# Designing a nanobody against a bacterial head-tail adaptor protein

The target is a bacterial head-tail adaptor protein: MYYLRPGNLYKDFVIEPLMAEKSTTGRAATKYDTESRQLLRGVLSDASPEVIERFSQNAHPVTHQIVQRGKPKAKDGDRLILENRAYYVEGVDPLGNLGLYTLYYVQQREDTHNGN

The starting nanobody, numbered sequentially along its chain, is: QVQLVESGGGLVQAGGSLRLSCAASGLTLSKVISGWFRQAPGKEREFVAAILPTGVKLYADSVKGRFTISRDNSKNTQYLQMNSLKPEDTAVYYCAATYILGEFEPEDYDYWGQGTQVTVSS

All structures here, and all judgments of whether binding rises, falls or holds, are computed rather than measured.

## CDR2 and the target's strands

Is Leu58→Ile deleterious, given that this CDR2 leucine rests against target Leu9 and Val43? No, it is predicted to help, and the mutant becomes the template for further substitutions. Ile58 keeps only the Val43 contact. Branching closer to the backbone may suit this spot, though the contacts alone don't explain the gain.

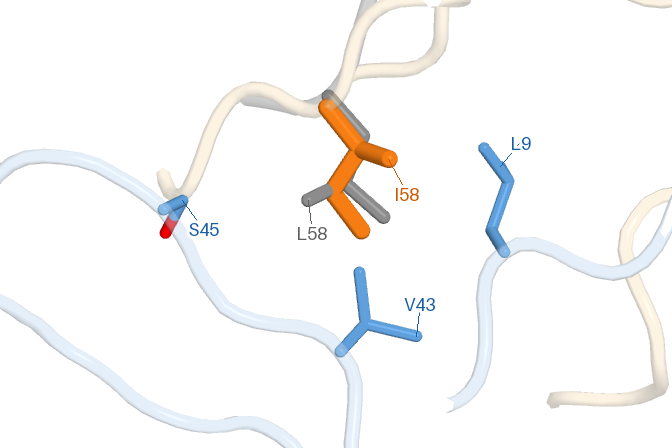
Leu58→Ile beside target Leu9, Val43 and Ser45, with the old side chain gray, the new one orange and the target blue. Each close-up shows one of several predicted models, with close polar atoms joined by dashes; some don't hold up in repeat predictions, and the text doesn't count them.

How does Pro53→Arg/Tyr59→Leu/Leu101→Ile compare with the template? Pro53 grazes target Tyr101 and Tyr59 grazes target Leu9, while CDR3's Leu101 lies against target Arg69 and Tyr101 and hydrogen-bonds to Arg69 through its backbone. The mutant is predicted to do far worse, with no reliable bound structure. No single substitution can be blamed, although Leu101 has the most to lose.

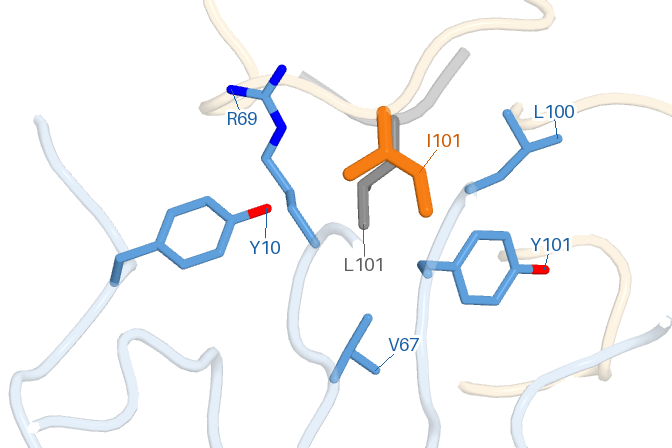
Leu101→Ile, laid onto the template's pose, near target Val67, Arg69 and Tyr101.

What does Lys57→Thr do to binding, where the lysine only brushes target Ser45? It has little predicted effect. Thr57 makes a backbone hydrogen bond to Ser45, but this apparently adds little, and the template stays.

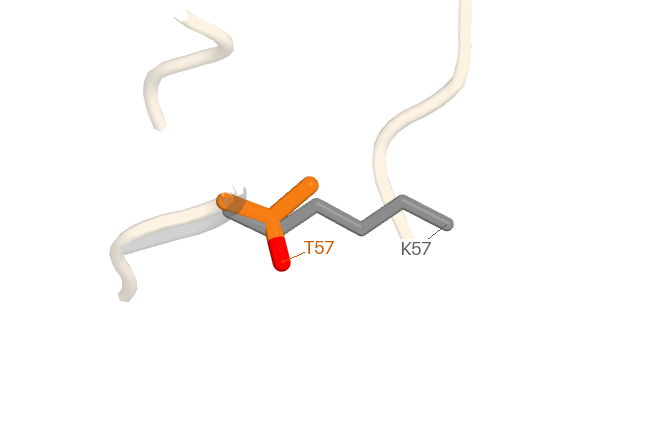
Lys57→Thr, with no target residue close enough to be drawn.

## CDR3 and the target's N-terminal loop

Is Phe104→Leu, which replaces a ring lying on target Leu9 and Tyr10, predicted to give the better binder? No, a far worse one, which the model cannot place with confidence. Leucine is still hydrophobic, but probably cannot cover these residues as a broad, flat ring does.

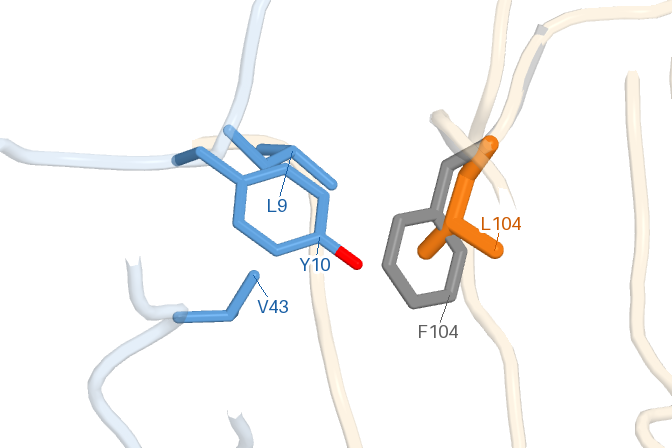
Phe104→Leu, laid onto the template's pose, with target Leu9, Tyr10 and Val43.

Glu105 has no lasting contact with the target, so is Glu105→His better, worse or equivalent? The prediction is roughly equivalent. His105 settles against target Arg5, a contact that seems too peripheral to matter, and the substitution is not kept.

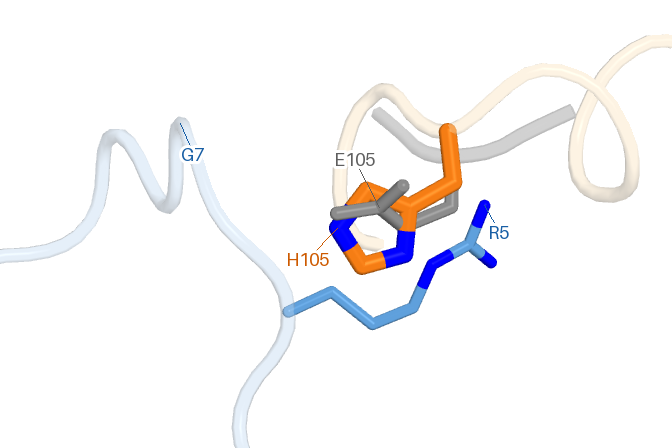
Glu105→His near target Arg5 and Gly7.

Does Lys57→Arg/Ile58→Val/Glu103→Met impair binding? Lys57 skims target Ser45 and Ile58 touches target Val43. Glu103 forms salt bridges with target Arg41 and Arg69, hydrogen-bonds to Asn8 and leans on Tyr10. Yes, predicted binding is badly impaired, and no convincing complex emerges. Uncharged methionine cannot pair with the arginines, a plausible cause that cannot be separated from the other substitutions.

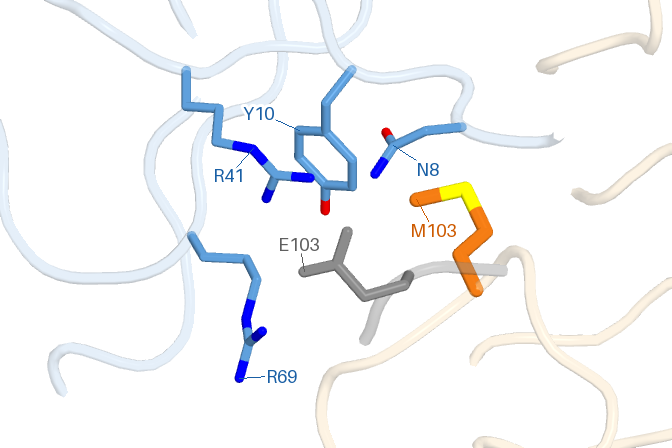
Glu103→Met, laid onto the template's pose, among target Asn8, Tyr10, Arg41 and Arg69.

## Packing across both loops

Is Leu52→Val deleterious, with the leucine nestled against target Val67 and Tyr101? Yes, severely so in the prediction, which finds no dependable binding position. The shorter valine probably fails to reach across this hydrophobic patch.

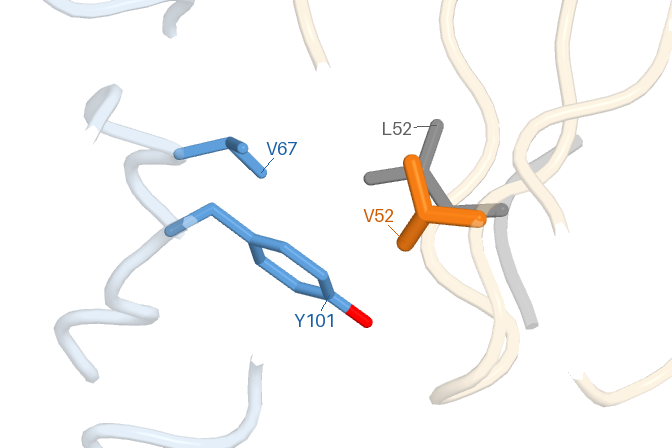
Leu52→Val beside target Val67 and Tyr101.

How does Thr54→Ser/Leu101→Phe/Gly102→Val measure up? Thr54 touches target Leu95, Leu101 holds target Arg69 and Tyr101, and Gly102's backbone hydrogen-bonds to target Tyr10. The mutant is predicted to fall far below the template, and its placement is uncertain. Extra bulk at 101 and 102 may crowd a closely fitted loop, though the serine could also contribute.

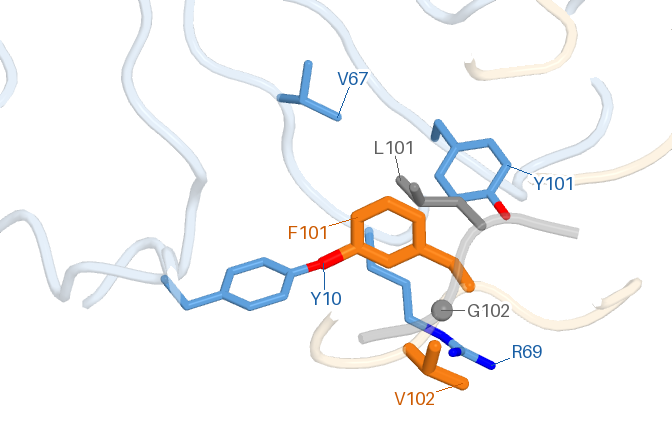
Leu101→Phe and Gly102→Val near target Tyr10, Val67, Arg69 and Tyr101.

What about Ile58→Leu/Tyr99→Arg/Ile100→Val, where only Ile58 makes steady contact, with target Val43? It weakens predicted binding. Leu58 still meets Val43, and Arg99 and Val100 find no regular partner, but Glu103 loses its salt bridge to target Arg69. The decline fits the earlier preference for isoleucine at 58, although the other substitutions might also shift CDR3.

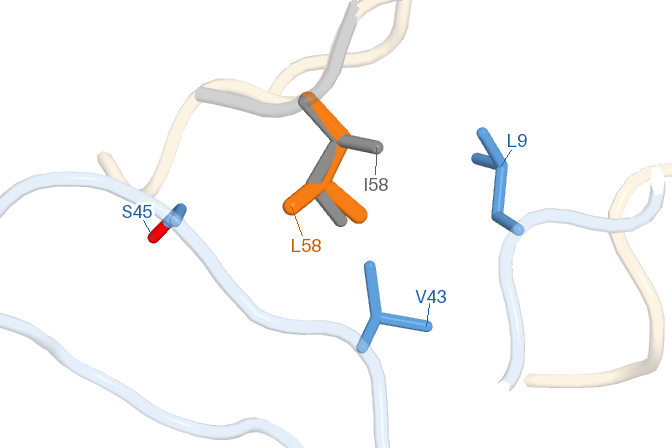
Ile58→Leu with target Leu9, Val43 and Ser45.

Is Val56→Gln/Gly102→Asp/Glu103→Met expected to bind better? Val56 sits on target Val67 and Leu103, Gly102 bonds to target Tyr10, and Glu103 engages target Asn8, Tyr10, Arg41 and Arg69. No, it is predicted to be far worse, without a trustworthy complex. If lost salt bridges are the cause, an aspartate next door does not make up for them, but replacing the glycine or valine could be costly too.

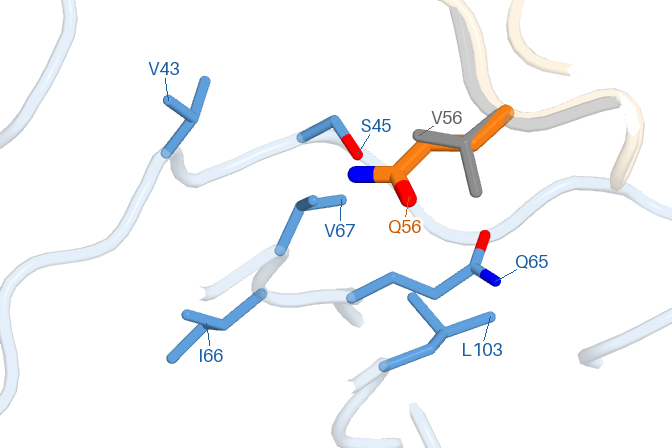
Val56→Gln, laid onto the template's pose, near target Gln65, Val67 and Leu103.

Is Phe104→Ile, again replacing the ring on target Leu9 and Tyr10, better, worse or equivalent? It is predicted to be much worse, and the model settles on no clear pose. With leucine and isoleucine each failing alone, this site appears to need phenylalanine's size or aromatic shape.

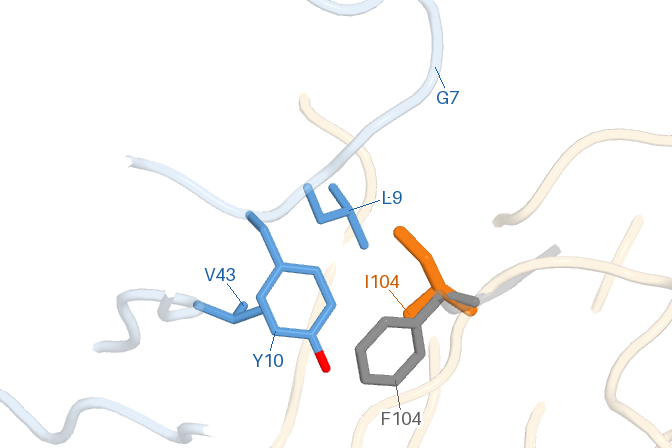
Phe104→Ile beside target Leu9, Tyr10 and Val43.

## The CDR2 tip and target Tyr101

Does Thr54→Val/Lys57→Thr impair binding, given that Thr54 rests on target Leu95 and Lys57 hardly reaches target Ser45? No, predicted binding improves, and this becomes the template. Val54 lightly touches target Tyr101 and Leu103, and Thr57 again bonds to Ser45 through its backbone. Since Lys57→Thr alone was neutral, the gain probably depends on valine, whose methyl in place of a hydroxyl may suit these hydrophobic neighbours.

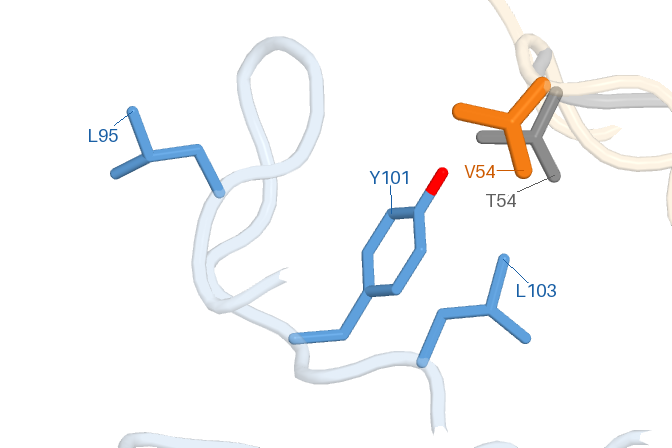
Thr54→Val among target Leu95, Tyr101 and Leu103.

Is Pro53→Trp deleterious, where the proline makes only glancing contact with target Tyr101? Yes, it is predicted to bind less well. Trp53 does press against Tyr101, but binder Leu52 loses its own contact with that ring. The large indole may simply displace a useful interaction.

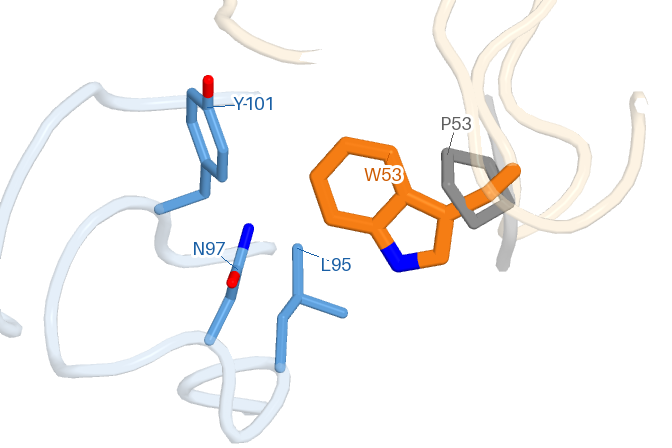
Pro53→Trp near target Leu95, Asn97 and Tyr101.

How does Pro53→Asp, at the same light contact with target Tyr101, compare with the template? It is predicted to outperform it and is carried forward. Asp53 both packs against Tyr101 and hydrogen-bonds to it, and binder Val54 now sits firmly on the ring too. A short hydrogen-bond acceptor seems able to engage the tyrosine without crowding its neighbours.

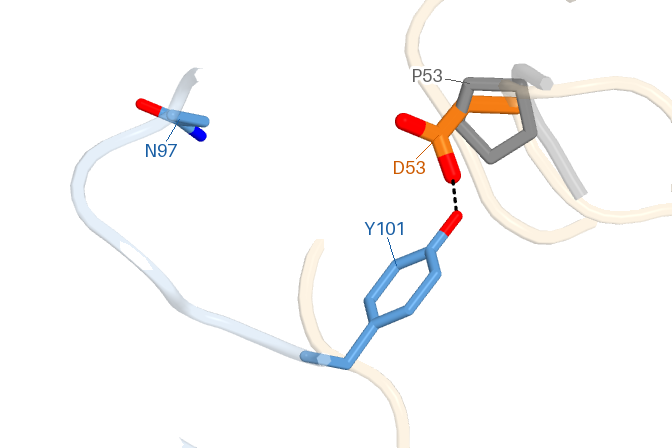
Pro53→Asp with target Asn97 and Tyr101.

## CDR3 and the neighbouring strand contacts

What does Leu101→Ser do, given the leucine's packing on target Arg69 and Tyr101 and its backbone bond to Arg69? It sharply reduces predicted binding, leaving no credible complex. Serine could still offer the backbone bond, so the loss probably reflects the missing hydrophobic side chain. Isoleucine and phenylalanine appeared only in combinations, so their own effects remain unclear.

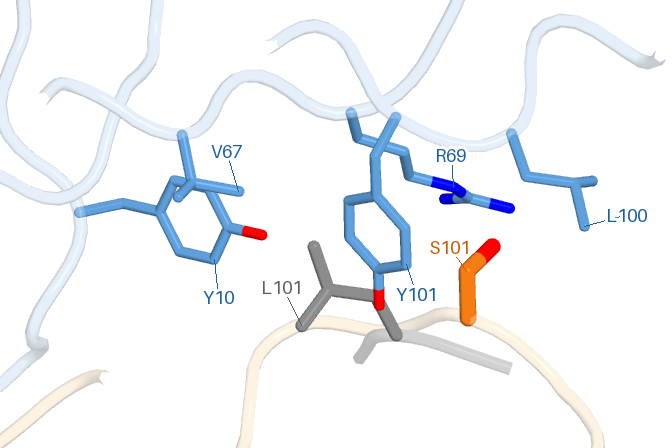
Leu101→Ser near target Val67, Arg69 and Tyr101.

Is Gly102→Arg/Glu103→Gly/Phe104→Pro predicted to be the better binder? All three original residues contact target Tyr10, while Glu103 also pairs with target Arg41 and Arg69, and Phe104 covers target Leu9 and Val43. No, it is predicted to be far worse and cannot be reliably positioned. The acid and the ring vanish together, and proline may distort the loop as well.

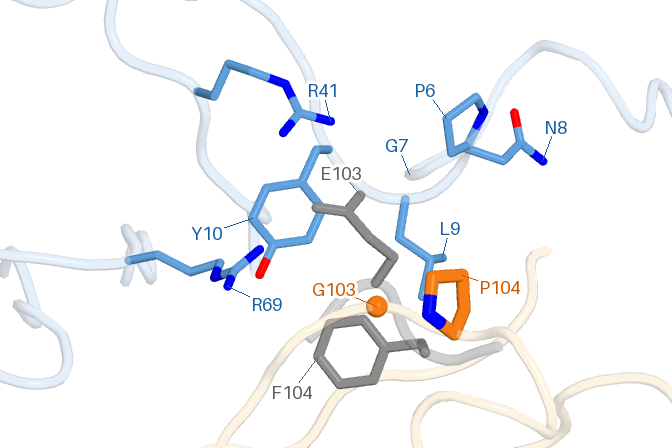
Phe104→Pro and Glu103→Gly, laid onto the template's pose, with target Leu9, Tyr10, Arg41 and Arg69.

Is Val56→His/Tyr99→Arg/Glu105→Arg better, worse or equivalent? Val56 touches target Leu103, Tyr99 has no steady partner, and Glu105 grazes target Gly7. The mutant is predicted to be better and becomes the template. His56 hydrogen-bonds to target Gln65 and packs against Gln65, Val67 and Leu103. Arg99 makes a backbone hydrogen bond to target Asn97, and Arg105 brushes target Arg5. Binder Ile100 gains contact with target Leu100, while Thr57 loses its bond to Ser45.

Histidine's polar ring plausibly suits a patch that mixes an amide with hydrophobic side chains, but no substitution here is isolated. Arg99 also appeared in a weaker mutant.

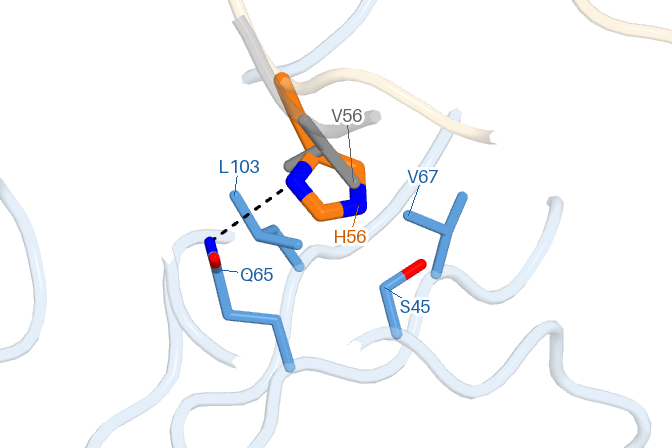
Val56→His beside target Ser45, Gln65, Val67 and Leu103.

## What this target wants

That last mutant is the best design overall, predicted to bind far better than the start and with a confidently modelled interface: QVQLVESGGGLVQAGGSLRLSCAASGLTLSKVISGWFRQAPGKEREFVAAILDVGHTIYADSVKGRFTISRDNSKNTQYLQMNSLKPEDTAVYYCAATRILGEFRPEDYDYWGQGTQVTVSS

It carries Pro53→Asp/Thr54→Val/Val56→His/Lys57→Thr/Leu58→Ile/Tyr99→Arg/Glu105→Arg.

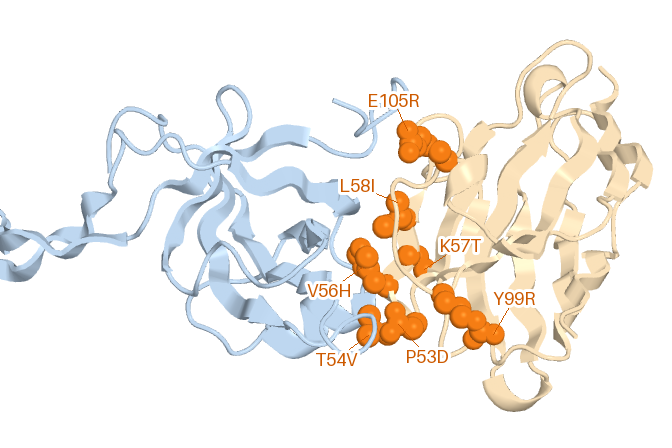
The final complex, with the target pale blue, the binder pale orange and the side chains that differ from the start as orange spheres.

The predictions favor keeping CDR3 positions 101 to 104 intact. Leu101 supplies hydrophobic packing on target Arg69 and Tyr101, and Phe104 lays an aromatic ring on target Leu9 and Tyr10, with framework Phe47 also touching Leu9. Between them, Gly102 bonds to target Tyr10 and the acidic Glu103 pairs with target Arg41 and Arg69. Both look worth preserving, though they were changed only in combinations.

In CDR2, the predictions favor a full-length leucine at 52 against target Val67 and Tyr101, and isoleucine at 58 against target Val43. Position 53 suits a small acceptor such as aspartate, which in the final model bonds to target Tyr101 and the backbone of Asn97. With less certainty, 54 suits a small hydrophobic residue and 56 a histidine reaching target Gln65. Positions 57 and 105 appear tolerant.

The changes to avoid are shortening Leu52, making Leu101 small and polar, swapping Phe104 for an aliphatic residue, and putting a bulky ring at 53. An added contact is not enough by itself to improve predicted binding, especially when it costs an existing one.